# Designing a minibinder against a DnaA C-terminal domain-containing protein

The target is the chromosomal replication initiator DnaA C-terminal domain-containing protein from unclassified Caudoviricetes.

Target sequence: MSLINQEFQKHIKKINNNDFIYKHKIAFYLLSEQQLKLYEEGFRKGFELAQQKMSDHVSEIKETHIVPRQMERKIIGYQFRKPRQSEIDSVINKVCIKYEVSKKELFTKTRTTDIVRSRNIIHNILNEKYKMSLSDIGRIFGQDHTTVLNSIQMKQHRRRFWNDEQTIWQEFQELIA

Starting binder sequence: SEYEELIDELIDEILKTALDKEMGKKFAEIIKEERRKAGKNEKKLQRAAGIAIGVYEFHELYNEALEEERRRRQ

A model of the two together, with the target as the first chain:
């Protein structure tokens, strides 16, 4: 699926979930099929015009030393790739160094608080920053996807390690920087 | 019309939130041109509203990319 098709579907989901900032200005559920098609055609053209304008702009700023890497991939049609093993290893190593835990212990059934917390943090980084599926994350540690889901929900619901009064929130921001 | 209001609000939001002000102006000009072409024609205004939202969603992606690059350099 092309980038623009993916972004259009995300946009429709925002509207359906009442997440779109201007949902009150257009009653999308009242639009006819022909009106929605006209809207989609406009969306695609607007997105493409902006993309082309930015592509020209990026070509100019490459001579000025800074090019946003993520923007280049989106603008020239590169798909976001699954993280490489080296990227996954980097995340694991950073967490191990920060919390002074053994990498081998992360792959064992050790359930000490330090290991459980470190694994929970890694689950969340890989899911949030690298967009990995719960099953793929689970495979890294020999865990079922439900174990990973528990880690994601723990952060989402601010339980245990992710309590509002914990320093882990600041530490997490540093780790995903 | 509500399309005209939406279009004008998106222009203002892009200009207000653009991290790259030159690029924000260019995004806004795309939308202003299509709004001007549409005049009072309802079908053209519907299409222009779609154009405005397409530009706005790309503007959001561009801002996200700039923020991500800034974080990587820290």
């Amino acid at each position: 699926m092309s980038l623009i098709n993916q972004e259009f579907q995300k946009h429709i989901k925002k509207i359906n979930n009442n997440d779109f900032i201007y949902k009150h200005k257009i009653a999308f559920y009242l639009l006819s099929e022909q009106q929605l098609k006209l809207y989609e055609e406009g969306f695609r053209k607007g997105f493409e015009l902006a993309q082309q304008k930015m592509s020209d702009h990026v070509s100019e700023i490459k001579e000025t030393h800074i090019v946003p890497r993520q923007m280049e991939r989106k603008i020239i049609g590169y798909q976001f790739r699954k993280p490489r093993q080296s990227e996954i290893d980097s995340v694991i190593n950073k967490v191990c160094i920060k919390y002074e835990v053994s990498k081998k212990e992360l792959f064992t059934k050790t359930r000490t608080t330090d290991i459980v917390r470190s694994r929970n943090i890694i689950h969340n980084i890989l899911n949030e920053k690298y967009k990995m599926s719960l099953s793929d994350i689970g495979r890294i540690f020999g865990q079922d996807h439900t174990t990973v889901l528990n880690s994601i929900q723990m952060k989402q619901h601010r339980r245990r390690f992710w309590n509002d009064e914990q320093t882990i929130w600041q530490e997490f921001q540093e780790l995903i920087a | 019309s509500e399309y005209e209001e939406l279009i004008d609000e998106l222009i203002d939001e892009i200009l207000k939130t653009a991290l790259d002000k030159e690029m924000g102006k260019k995004f806004a000009e795309i939308i202003k041109e299509e709004r001007r072409k549409a005049g009072k024609n309802e079908k053209k205004l519907q299409r222009a509203a779609g154009i405005a939202i397409g530009v706005y969603e790309f503007h959001e992606l561009y801002n996200e990319a700039l923020e991500e690059e800034r974080r990587r350099r820290q």

All structures and binding outcomes described here are computed predictions, and none comes from an experiment.

## The target's central helix

Does a candidate with R47A and I51F, both in the binder's third helix, improve on the starting design?

Result: It gives a predicted gain, and both mutations are carried forward. Binder Arg47 puts a positive charge near the target's Lys45, whereas Ala47 is neutral and only grazes target Leu38 and Gly42. Binder Phe51 keeps isoleucine's backbone hydrogen bond to target Gly42 and its packing against Gly42, Lys45 and Gly46, and also reaches Leu49. Less repulsion and broader packing could both help, but this pair does not separate them.

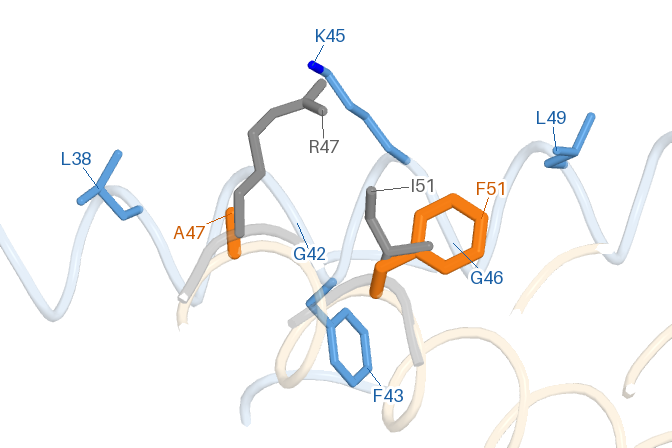
R47A and I51F near target Leu38, Gly42, Lys45 and Leu49, with old side chains gray, new ones orange and target residues blue. Only one of the repeated predictions is pictured each time, with dashes for its possible hydrogen bonds; the discussion ignores those that don't recur across predictions.

What happens with M23I in the second helix and F58L in the third?

Result: The candidate scores level with the best design so far and is set aside. Binder Ile23 meets target Lys53, Met54 and His57, just as methionine does. Binder Leu58 retains target Phe47, Ala50 and Gln51 while exchanging Met54 and Met71 for Ile75. These sites seem to accept more than one hydrophobic shape.

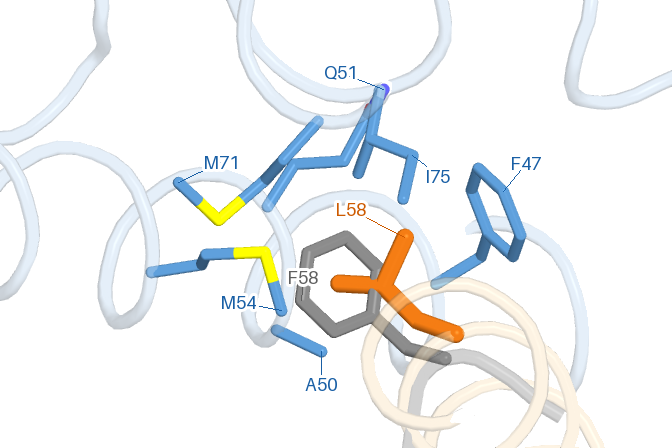
F58L among target Phe47, Ala50, Gln51, Met54, Met71 and Ile75.

How does A47Y, which adds a large ring to the third helix, fare?

Result: Predicted binding is about the same, so alanine stays. Binder Tyr47 rests against target Glu41 and Gly42, where alanine hardly reaches the surface. There appears to be room here, but little reward for filling it.

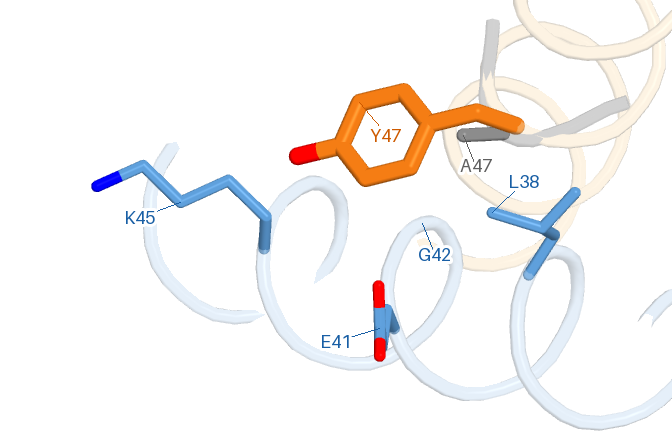
A47Y beside target Leu38, Glu41, Gly42 and Lys45.

What do G50A and E69V, far apart on the third helix, do together?

Result: They bring a large predicted loss and are dropped. The candidate cannot be placed reliably on the target, so its contacts are unknown. In the best design so far, binder Gly50 makes a backbone hydrogen bond with target Phe43, while binder Glu69 only brushes target Gln70. Backbones this close may leave no space for alanine's methyl group. That makes G50A the likelier cause, although neither mutation is tested alone.

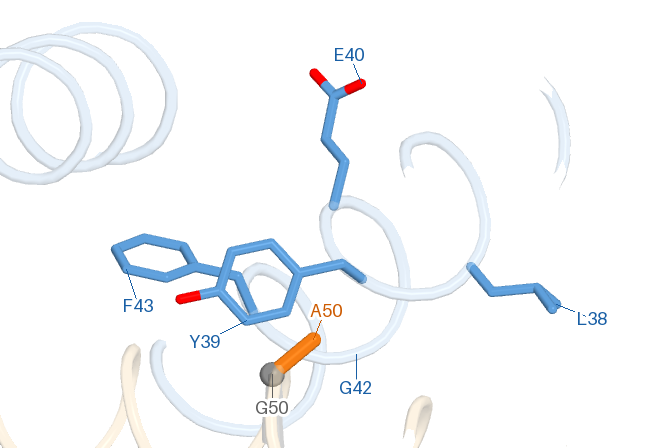
G50A, with the candidate laid onto the earlier design's pose, near target Tyr39, Gly42 and Phe43.

## The target's loop around Tyr22 and its neighbors

Does combining L6R in the first helix with A49Y in the third change the prediction?

Result: There is no clear change, and neither is kept. Binder position 6 trades target Tyr22 for His24. Binder Tyr49 lies against target Ile26, Phe28 and Tyr39, whereas alanine only skims Tyr39. Other contacts come and go, with binder Ile53 losing target His11, so gains and losses may cancel.

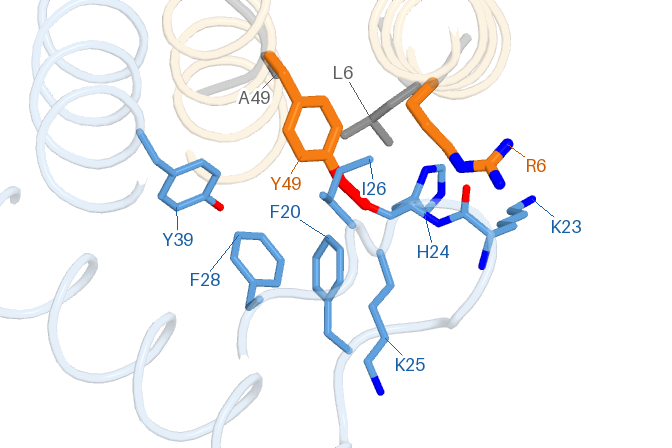
L6R and A49Y near target His24, Ile26, Phe28 and Tyr39.

What follows from E9M, which removes a charge from the first helix?

Result: The candidate scores about even with the best design so far, which keeps its glutamate. Binder Glu9 leans on target Tyr22, while Met9 finds no lasting partner. That contact probably contributes little.

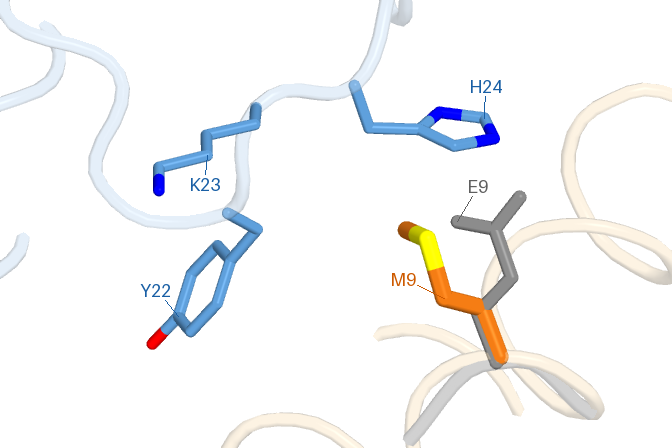
E9M beside target Tyr22, Lys23 and His24.

How does a candidate with L10K in the first helix and I30V in the second compare?

Result: It is predicted to bind about as tightly and is not adopted. Binder Lys10 gives up leucine's packing on target Tyr22 and just grazes His24. The shorter binder Val30 holds target Leu49 but loses Ala50 and Lys53. New contacts elsewhere, including a salt bridge from binder Glu9 to target Lys23, may make up the difference.

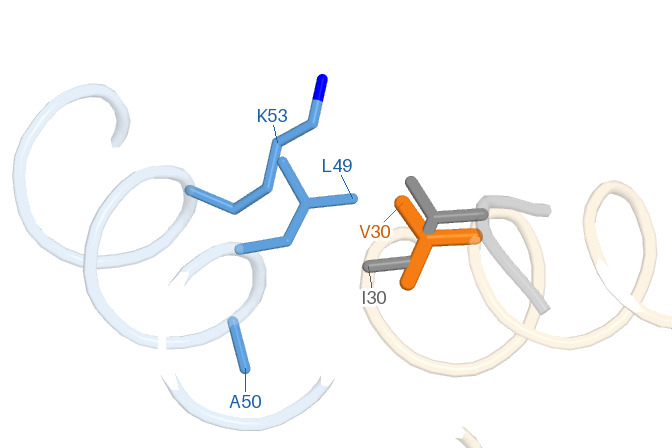
I30V facing target Leu49, Ala50 and Lys53.

What is the effect of E2P, at the start of the first helix, together with Q46L in the third?

Result: This candidate scores above the best design so far and replaces it. Binder Pro2 touches target Lys25, where glutamate has no stable contact. Binder Leu46 gives up glutamine's hydrogen bond to the backbone of target Gln35, but still packs against that residue and adds Leu31 and Tyr39. Leucine plausibly suits this largely nonpolar patch, and proline is often comfortable at the start of a helix. Either mutation could account for the gain.

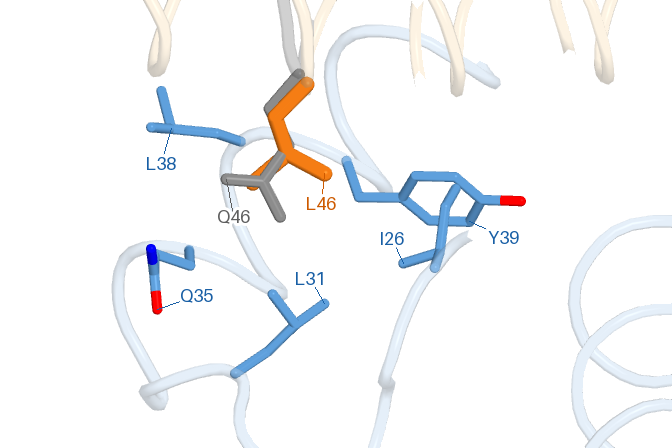
Q46L among target Leu31, Gln35, Leu38 and Tyr39.

## The surface around target Gly46

What comes of placing two isoleucines in the third helix, through F51I and V55I?

Result: The prediction is essentially unchanged, and the binder keeps Phe51 and Val55. Binder Ile51 loses target Leu49, and binder Ile55 touches target Gly46 but no longer Ala50. Meanwhile binder Lys26 gains packing on target Lys53 and a hydrogen bond to His57, which may offset those losses.

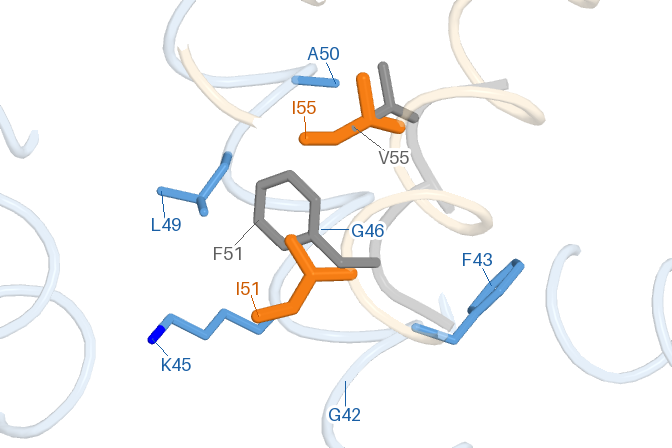
F51I and V55I along target Gly42, Lys45, Gly46, Leu49 and Ala50.

How does the binder respond to V55Y, an aromatic side chain in the same stretch?

Result: It is predicted to bind more weakly, so valine remains. Binder Tyr55 keeps target Gly46 and Ala50 and adds Leu49. However, the binder's second helix loses packing: Met23 with target Lys53, Phe27 with target Ala50, and Ile30 with target Leu49. The bulky ring probably crowds its neighbors away from the target.

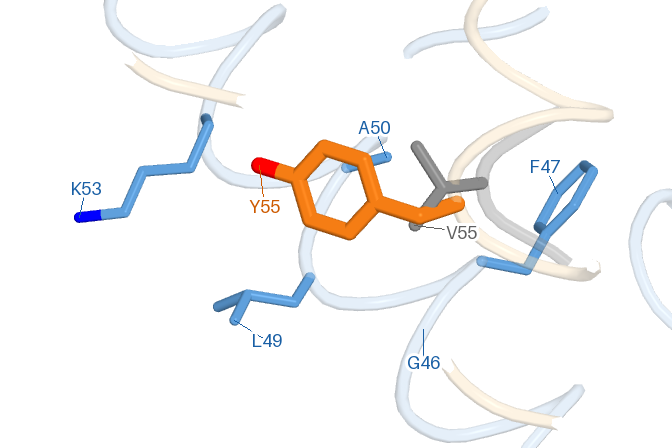
V55Y near target Gly46, Leu49, Ala50 and Lys53.

## Along the binder's third helix and the interface edges

Do E13L in the first helix and E68W late in the third make a difference?

Result: Neither a gain nor a loss is predicted, and both are left behind. Binder position 13 only brushes target Tyr22 with either side chain. Binder Trp68 replaces a salt bridge to target Lys74 with a glancing contact on Gln70. Neither hydrophobic side chain finds much to cover, and the salt bridge seems dispensable.

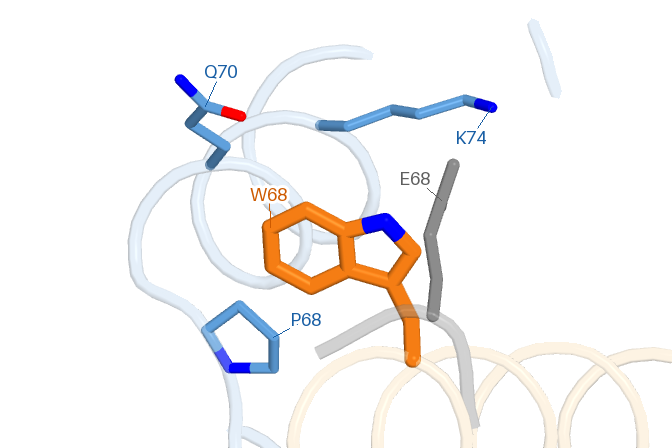
E68W near target Pro68, Gln70 and Lys74.

What does K43R, an exchange of positive side chains early in the third helix, do?

Result: The candidate is predicted to bind more tightly and becomes the best design so far. Both lysine and arginine at binder position 43 rest against target Leu38, so the contacts do not explain the gain.

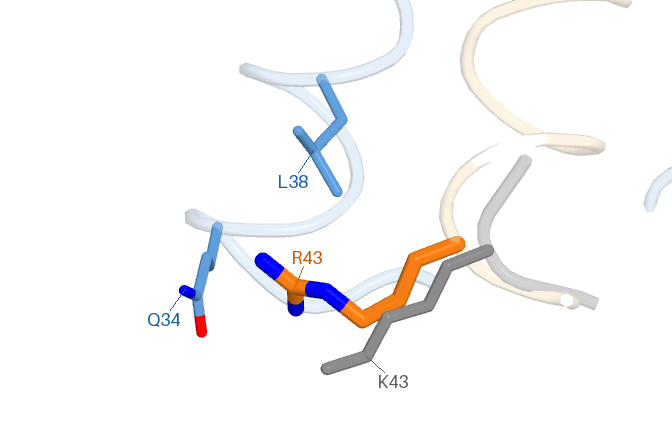
K43R beside target Gln34 and Leu38.

Where does a candidate with L46V and L61H, both in the third helix, stand?

Result: It scores below the best design so far, and both leucines stay. Binder Val46 keeps target Gln35 and Tyr39 but falls short of Leu31. Binder His61 still meets target Glu7 and Phe47, adding packing on Tyr78 and hydrogen bonds to Glu7 and Tyr78. Elsewhere, binder Pro2, Glu5 and Leu6 lose target Lys25. The cost could come from those lost contacts or from partly burying a polar histidine, and the pair leaves this open.

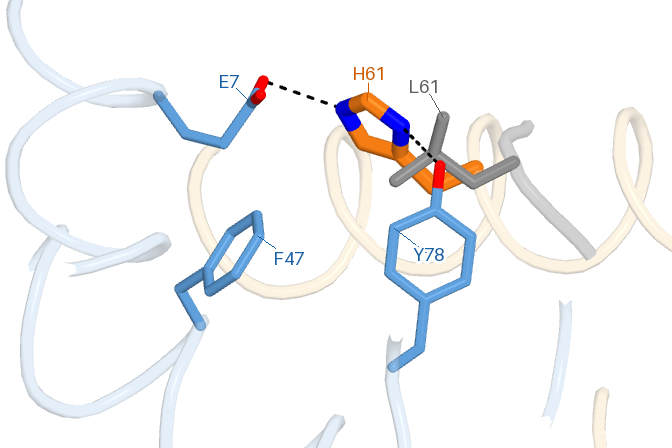
L61H among target Glu7, Phe47 and Tyr78.

What happens when F51I is made by itself?

Result: The outcome is a predicted loss, and Phe51 is retained. Binder Ile51 preserves the backbone hydrogen bond to target Gly42 but again misses Leu49, and binder Leu46 loses target Leu31. This single mutation shows that phenylalanine is favored here, perhaps for its longer reach. The even outcome of F51I with V55I suggests that Ile55 can compensate, though that candidate also lacks K43R.

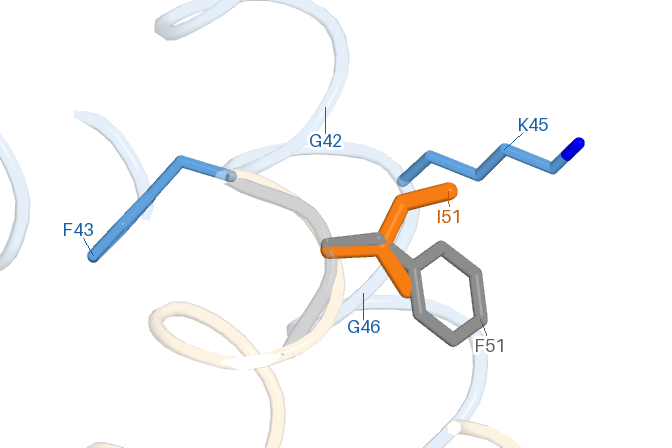
F51I, with the old binder laid onto the new pose, near target Gly42, Phe43, Lys45 and Gly46.

How does L66F, toward the end of the third helix, affect the design?

Result: It scores on a par with the best design so far and is not taken up. Binder Leu66 has no persistent partner, while Phe66 reaches target Ile66 and Pro68. Added packing at this edge seems to count for little.

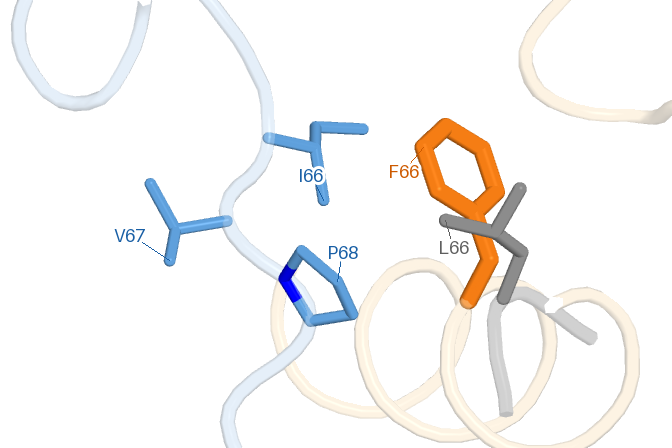
L66F beside target Ile66, Val67 and Pro68.

## The whole interface

The best design overall carries E2P, K43R, Q46L, R47A and I51F. It scores far above the starting design, and its interface is predicted with confidence.

Final binder sequence: SPYEELIDELIDEILKTALDKEMGKKFAEIIKEERRKAGKNERKLLAAAGFAIGVYEFHELYNEALEEERRRRQ

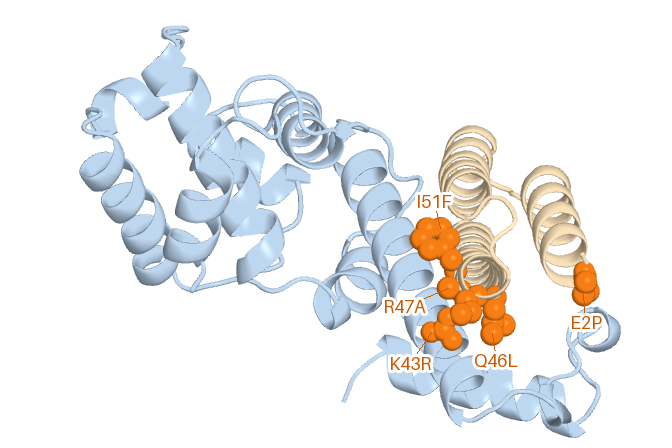
The final complex, with the target pale blue, the binder pale orange and side chains that differ from the start shown as orange spheres.

The predictions favor a binder whose third helix lies close against target Gly42, Phe43 and Gly46. On the binder, that means glycine at 50, phenylalanine at 51 reaching target Leu49, and a compact side chain such as valine at 55. They also favor arginine at 43. Leucine at 46, an uncharged residue at 47 and proline at 2 belong to the preferred design, though each gain comes from a paired mutation.

Hydrophobic binder residues at 23, 27, 30, 58, 61 and 62 cover the target helix from Phe47 to His57, with some freedom of shape at 23, 30 and 58. The binder's first helix and positions 66 and 68 appear tolerant of change.

The predictions argue against tyrosine at 55, isoleucine at 51 on its own, L46V with L61H, and above all G50A with E69V, where enlarging the glycine is the suspected cause. Extra contacts alone do not reliably bring a predicted gain, especially when they displace packing already in place.